Designing a nanobody against a Sphingobacterium thioredoxin

The target was the thiol reductase thioredoxin from Sphingobacterium.

Target sequence: MARIIKFEKNDCAPCAQVSAYLDQKGIQYETVNPFDEPDLAARFKIRTVPTVIVLENEEIQHRIIGFKPEELAAIAL

Starting nanobody (VHH), numbered sequentially along the chain: QVQLVETGGGLVQPGGSLRLSCTASGFTLSSYPMYWVRQAPGKGLEWLSGISGGRGSTSYARSVKGRFTISRDNAKNTLYLQMNSLQPDDTAVYFCVKLSGGYDSYEITFYWGQGTQVTVSS

In silico complex, binder last:
């Protein structure tokens, strides 16, 4: 099972667009705010929000920066 | 241009105390989340404490909660870490870190000081 992490912050319109897309597709994900969990943001080398990280076997399979429906569709396979 | 300069490190005996200072230039320290991070010899980074912009809400890693206190002096644009009850495994280089994205750019950028050494040894 893939682990899906969406890095986001408050008052972020593109973050909300990513959430709406994932919710509509029924994709479960964790949310992380880099300001509350900077160690995770540093570990995954997050430079912008929103960023979606898809992990399989602790390896990054997808890194989706910004609201990109074409790339988000790849999560559903 | 963002600069962070840490001072106050040194050699201290177990059970002792030190206060680290981080003087910021190029930005208003109280407007951004600030952190203390350490790296022990041969180890990864440990994020110890944070203070939010604005209200100054604080957070602490379990390993230092109750022993370390983050604070700031906005008039001096300076961040502090008061460290009490120091033990040998607190030995590390301690870094002051600013985490910021531009409000409109959604950028997450880490700005690091050069670090100050803390050594706890009898």
């Amino acid at each position: 099972m893939a682990r899906i992490i969406k890095f986001e912050k408050n008052d972020c319109a593109p973050c909300a667009q990513v959430s709406a897309y994932l919710d509509q597709k029924g994709i479960q994900y964790e949310t992380v705010n880099p300001f509350d969990e900077p160690d995770l943001a540093a570990r995954f080398k997050i430079r912008t929000v929103p960023t979606v990280i898809v992990l399989e076997n602790e390896e990054i399979q997808h890194r989706i920066i910004g609201f990109k429906p074409e790339e988000l569709a790849a999560i559903a396979l | 241009q963002v600069q962070l300069v840490e001072t106050g490190g040194g050699l201290v005996q177990p059970g002792g105390s030190l206060r680290l200072s981080c003087t910021a230039s190029g930005f208003t320290l109280s407007s951004y989340p600030m952190y203390w991070v350490r790296q022990a010899p041969g180890k990864g980074l440990e994020w110890l404490s944070g203070i939010s912009g604005g209200r100054g809400s604080t957070s602490y890693a379990r390993s230092v909660k109750g022993r370390f206190t983050i604070s700031r002096d906005n008039a001096k644009n300076t961040l502090y870490l008061q460290m009490n009850s120091l033990q040998p495994d607190d030995t590390a280089v301690y870094f002051c870190v600013k985490l910021s994205g531009g409000y409109d750019s959604y950028e997450i950028t880490f700005y690091w000081g050069q670090g100050t050494q803390v050594t706890v040894s009898s």

Nothing was measured; all structures and outcomes here were computed predictions.

Introduced into the starting binder, P33→S improved the predicted affinity. The proline, in CDR1, had rested against target F35, whereas the serine only grazed that ring. Less contact did not explain the gain, although removing a proline may have let the loop settle differently. This design became the current lead.

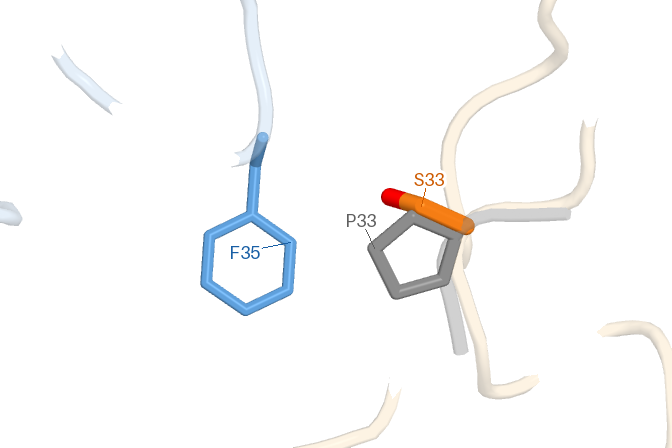
P33→S beside target F35, with the old side chain in gray, the new one in orange and the target in blue. Dashes in these pictures mark polar contacts in a single prediction; the text follows the consensus of the predictions, so the two can differ.

Carrying Y106→W, the binder was predicted to bind less well than the current lead. The CDR3 tyrosine had lain against target K9, C12, P14 and V49, with a hydrogen bond between its backbone and that of V49. The tryptophan design could not be placed reliably on the target, so there were no new contacts to explain the loss. The edit was dropped.

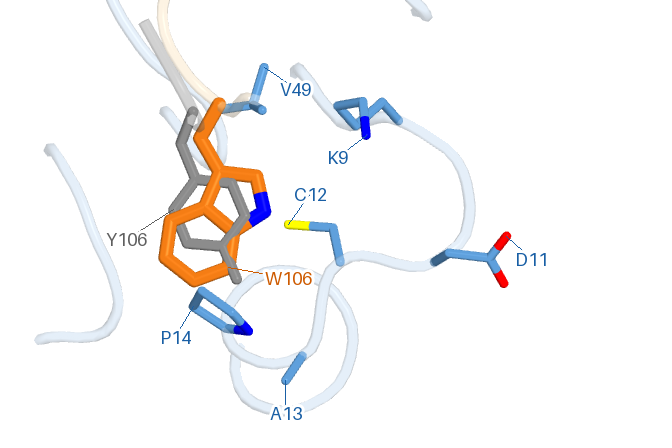
Y106→W with target K9, C12, P14 and V49.

Versus the current lead, G101→L + I108→L was modelled to bind better. Both edits lay in CDR3. Glycine 101 had only brushed target F35, while the leucine reached K9, F35 and V49. At 108, leucine kept contact with target P34, F35, I46 and R47, and the backbone hydrogen bond to R47, but gave up T48 and V49. Binder L99 also gained target P34, and binder E107 gained T48. Burying more nonpolar surface at 101 was a plausible benefit, though the edits were not tested separately. Both were carried forward.

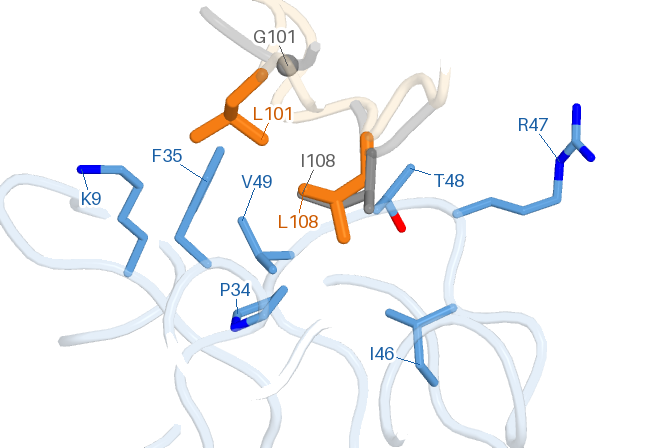
G101→L + I108→L among target K9, P34, F35, R47 and V49.

Once introduced, S33→I severely compromised the predicted affinity. In the current lead, this CDR1 serine sat against target F35; with isoleucine, no dependable complex emerged. A side chain branched so close to the backbone may have fitted poorly beside the ring. Serine stayed.

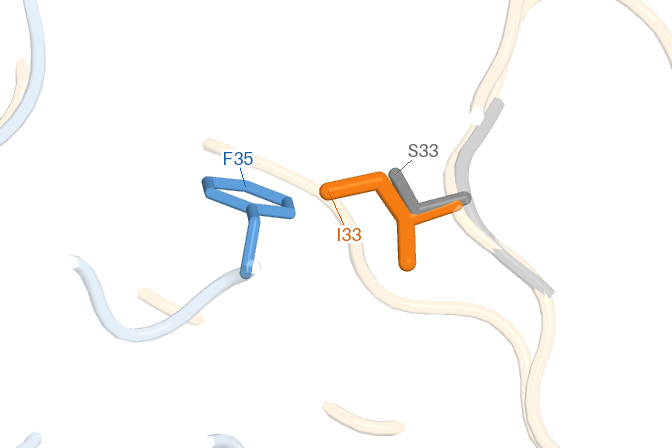
S33→I near target F35, with the variant laid onto the earlier design's pose.

With L101→A + L108→W, the binder was greatly impaired in computed binding relative to the current lead. The two CDR3 leucines had shared target F35, with 101 also covering K9 and V49, and 108 covering P34, I46 and R47. The new design's position was uncertain. Alanine may have left a gap and tryptophan may have crowded its site, but neither could be blamed alone. Both leucines were retained.

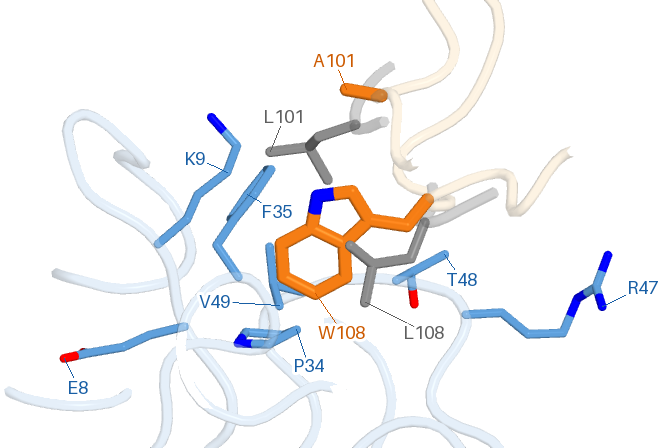
L101→A + L108→W with target K9, P34, F35, R47 and V49.

Against the current lead, L99→I + Y106→Q was predicted to bind far worse. At 99 in CDR3, isoleucine kept target F35 but traded P34 for P38. Glutamine 106 preserved the backbone hydrogen bond to target V49 while losing the tyrosine's packing against C12, P14 and V49. A flexible polar side chain probably covered that largely nonpolar patch poorly, though the shift at 99 may also have mattered. Neither edit was kept.

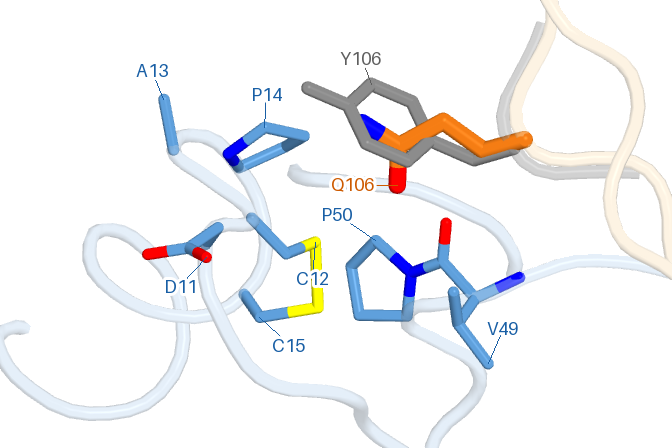
Y106→Q near target C12, P14, C15 and V49.

Introducing S33→R + L99→E + Y106→F + L108→D gave a much lower expected affinity. Binder residues 33, 99 and 108 had all met target F35, while 106 had covered C12, P14 and V49. No trustworthy arrangement was found after the edits. Placing charges around a phenylalanine likely carried a heavy cost in shedding water, and the effect of the milder edit at 106 could not be separated out. The design was set aside.

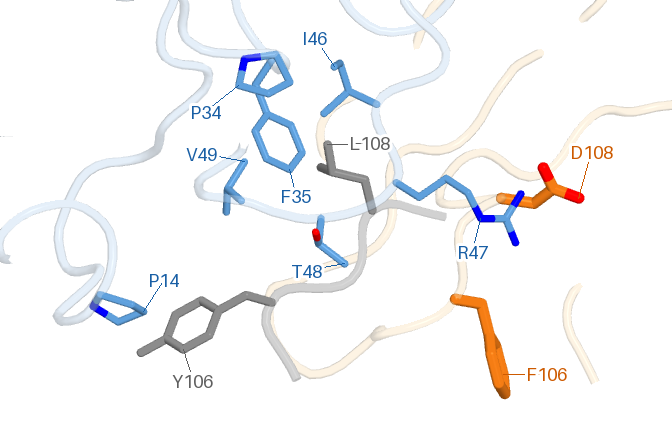
Y106→F + L108→D laid onto the earlier design's pose, with target P14, P34, F35, R47 and V49.

Carrying S33→A + L99→R + Y106→W + F110→L, the binder fell far below the current lead in predicted binding. Previously, S33 had touched target F35, L99 had met P34 and F35, Y106 had covered the patch around P14, and F110 in CDR3 had rested on A41 and A42. The new complex was too uncertain to read. Arginine in the nonpolar site at 99 was one suspect, but no edit was isolated, and none was adopted.

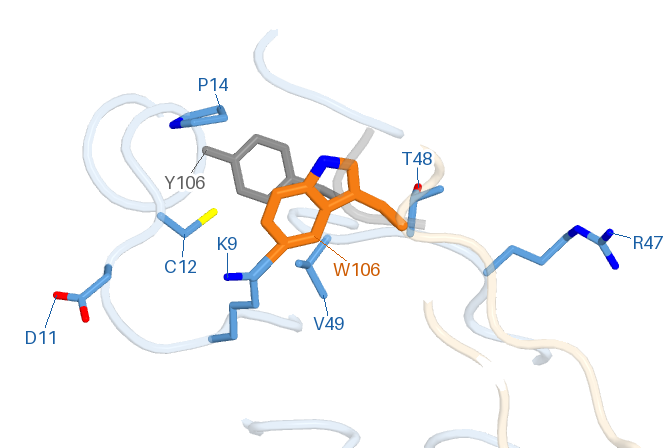
Y106→W alongside target K9, C12, P14, T48 and V49.

Versus the current lead, Y106→V was computed to bind far worse. Valine still touched target V49 and kept the backbone hydrogen bond, but no longer reached C12 or P14. Binder L101 also lost target V49, and binder L108 lost I46. This single edit suggested that backbone pairing was not enough: position 106 seemed to need a side chain large enough to span the patch and support the rest of CDR3. Tyrosine stayed.

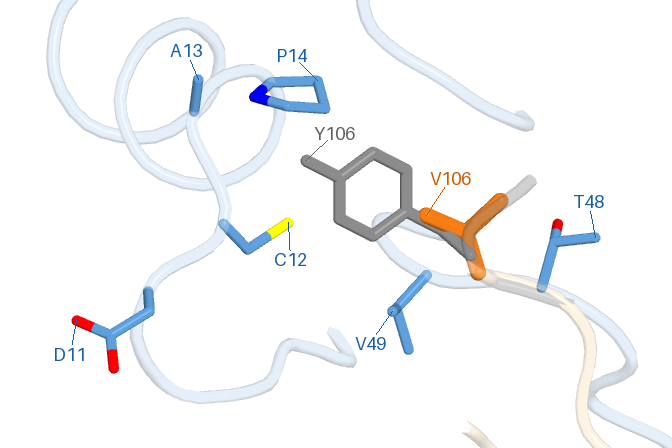
Y106→V with target C12, P14, T48 and V49.

Put into the binder together, S31→R + Y103→E + D104→G + L108→I lowered the predicted affinity. Positions 31 in CDR1 and 103 and 104 in CDR3 had no consistent target contact before or after. Isoleucine 108 kept the backbone bond to target R47 and picked up T48, but lost F35 and I46. Binder L99 also came away from target P34, and L101 from V49. Altered branching at 108 may have loosened this cluster, although indirect effects of the other edits remained possible. The current lead was unchanged.

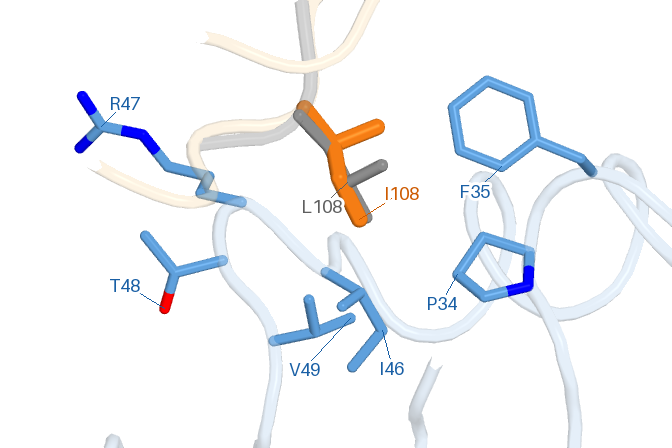
L108→I among target P34, F35, I46, R47 and T48.

With Y106→P, the binder was severely impaired in modelled binding compared with the current lead. The contacts with target C12, P14 and V49 disappeared along with the backbone hydrogen bond, leaving a glancing touch on T48. Proline lacks an amide hydrogen and constrains the backbone, either of which could have broken the pairing. Binder E107 exchanged its contact with target T48 for a salt bridge to R47, apparently too little to compensate, and binder L99 lost P34. The edit was discarded.

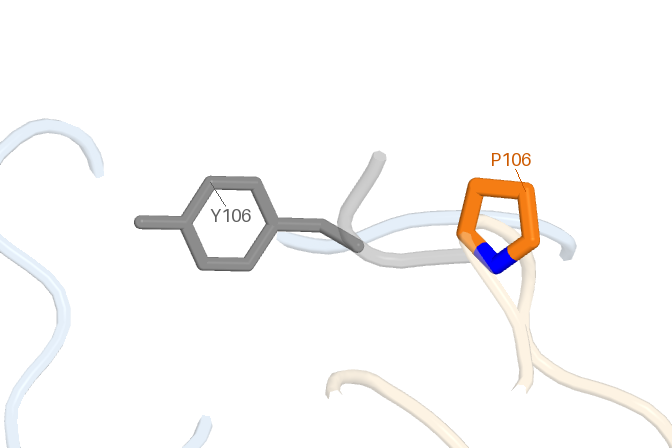
Y106→P with the old binder laid onto the new pose and no target residue close enough to draw.

Compared with the current lead, S31→R + L99→M + D104→G + L108→I was predicted to bind much more weakly. Residue 31 still had no steady contact, and glycine 104 just grazed target K9. Methionine 99 added target P38 to P34 and F35. Isoleucine 108 kept its backbone bond and gained target T48 and V49, but lost F35, while binder L101 lost V49. Those two losses had also accompanied the previous design containing L108→I, yet the contacts did not clearly explain so large a drop. The edits were not kept.

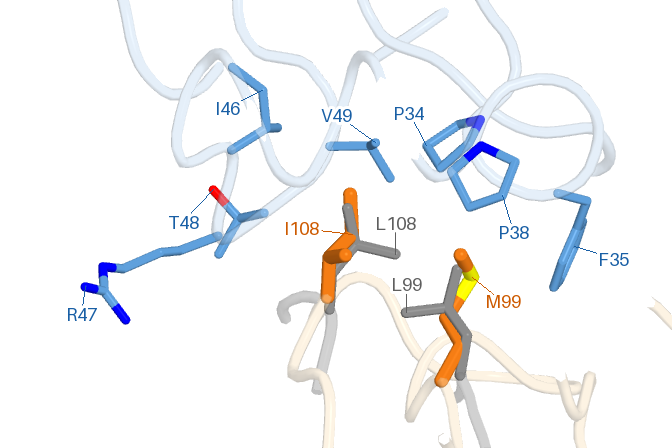
L99→M + L108→I with target P34, F35, P38, R47 and V49.

Introduced alone, S105→I compromised the computed affinity. The CDR3 serine had made only faint contact with target T48, and isoleucine did no more than skim T48 and V49. Meanwhile binder E107 lost its contact with T48. The added hydrophobic bulk seemed to find little to bury against at this edge of the interface. Serine was retained.

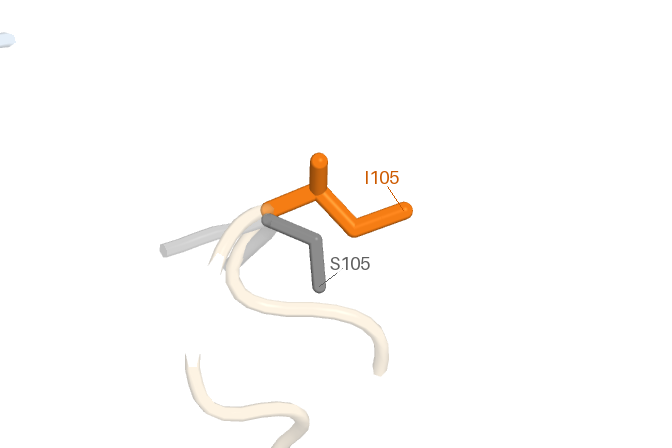
S105→I, with no target residue near enough to be drawn.

Carrying S31→D + S33→H + G102→D + Y106→W, the binder improved on the current lead in predicted binding. Histidine 33 lay against target F35, as serine had, and tryptophan 106 kept the tyrosine's contacts with C12, P14 and V49, including the backbone bond. Positions 31 and 102 had no steady target contact before or after. Binder E107 lost target T48, and binder L108 lost I46. Broader ring surfaces may have covered the same partners more fully, but the contacts alone did not explain the gain. Since Y106→W had fared worse by itself in an earlier background, its value apparently depended on the surrounding sequence. All four edits entered the current lead.

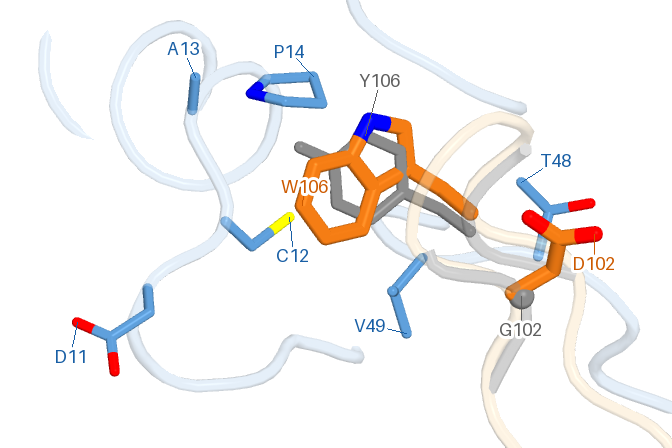
G102→D + Y106→W with target D11, C12, P14 and V49.

Versus this new lead, Y35→N + L101→Y + E107→T + L108→M was expected to bind far worse. Binder Y35, in CDR1, had hydrogen-bonded to the backbone of target F35 and leaned on P38. L101 and L108 had both met target F35 and V49, while E107 had only brushed R47 and T48. The edited binder had no reliable placement. Asparagine may have been too short to replace the tyrosine's bond, and reshaping both leucines may have added to the cost. The design was dropped.

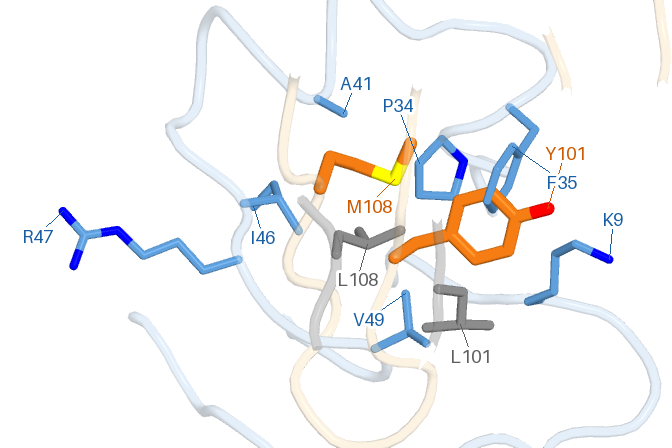
L101→Y + L108→M laid onto the earlier design's pose, near target K9, P34, F35, R47 and V49.

The reversion W106→Y gave a lower predicted affinity than the current lead. Both rings touched target C12, P14 and V49, and both residues made the backbone bond to V49, so the contacts did not distinguish them. The comparison did isolate tryptophan as a contributor in this background, perhaps because its larger face covered more of the same patch. Tryptophan stayed.

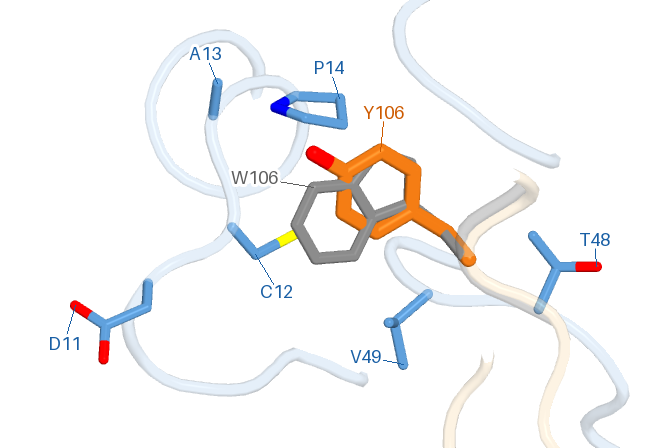
W106→Y beside target C12, A13, P14 and V49.

With W106→L, the binder was impaired in modelled binding relative to the current lead. Leucine held target P14 and V49 and the backbone bond, but did not reach C12. Binder L101 lost target V49 and binder L108 lost its packing against R47, although E107 regained T48. Hydrophobic character alone thus seemed insufficient without the breadth of a ring. The edit was not adopted.

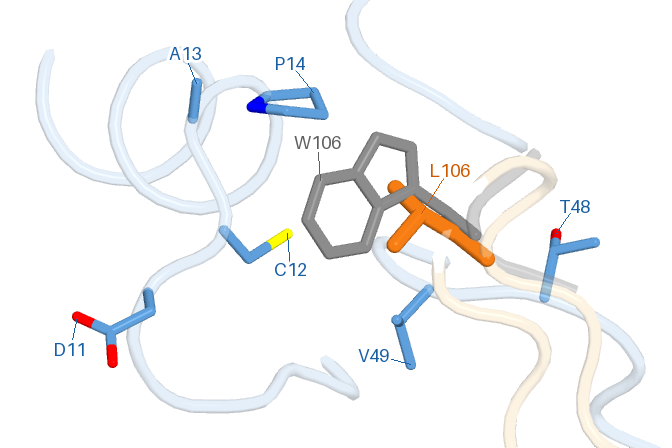
W106→L with target C12, P14, T48 and V49.

Against the current lead, Y35→L + L99→F + L101→D + F110→L was predicted to bind far worse. The original residues had together covered target K9, P34, F35, P38, A42 and V49, and no credible complex was obtained with their replacements. Leucine 35 lacked the hydroxyl for a hydrogen bond to the target backbone, and aspartate 101 brought a charge to a mostly nonpolar site, despite nearby target K9. Either could have hurt, as could the size changes at 99 and 110. None was kept.

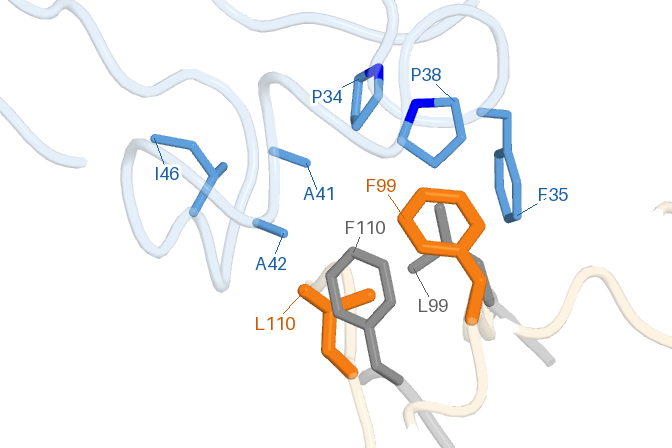
L99→F + F110→L among target P34, F35, P38, A41 and A42.

The best design overall was the starting nanobody with S31→D + P33→H + G101→L + G102→D + Y106→W + I108→L. It was predicted to bind far better than the start, and its interface was modelled with confidence.

Final sequence: QVQLVETGGGLVQPGGSLRLSCTASGFTLSDYHMYWVRQAPGKGLEWLSGISGGRGSTSYARSVKGRFTISRDNAKNTLYLQMNSLQPDDTAVYFCVKLSLDYDSWELTFYWGQGTQVTVSS

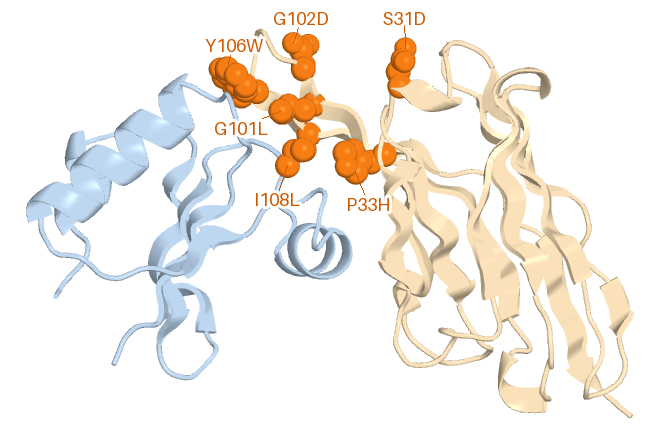
The whole final complex, with the target in pale blue, the binder in pale orange and side chains that differ from the start as orange spheres.

Taken together, the predictions favored a binder that paired its CDR3 backbone with the target, at 106 with V49 and at 108 with R47, and surrounded those bonds with closely fitted nonpolar side chains. Position 106 did best with a large aromatic ring across target C12, P14 and V49, with tryptophan ahead of tyrosine in the final background but not in the early one. Leucines at binder 99, 101 and 108 formed the preferred cluster around target F35, with serine or histidine at 33 alongside. Binder Y35 supplied a hydrogen bond to the F35 backbone, framework W47 covered target P38, D39 and A42, and F110 rested on A42, although none of these three was edited alone. The aspartates at 31 and 102 had no established role.

The predictions disfavored smaller side chains or proline at 106, and isoleucine at 33 or 105. Designs that put charges into the leucine cluster or changed its shape also fared poorly, always as part of combined edits. An extra contact or salt bridge did not rescue predicted binding when packing around target F35 and V49 was lost.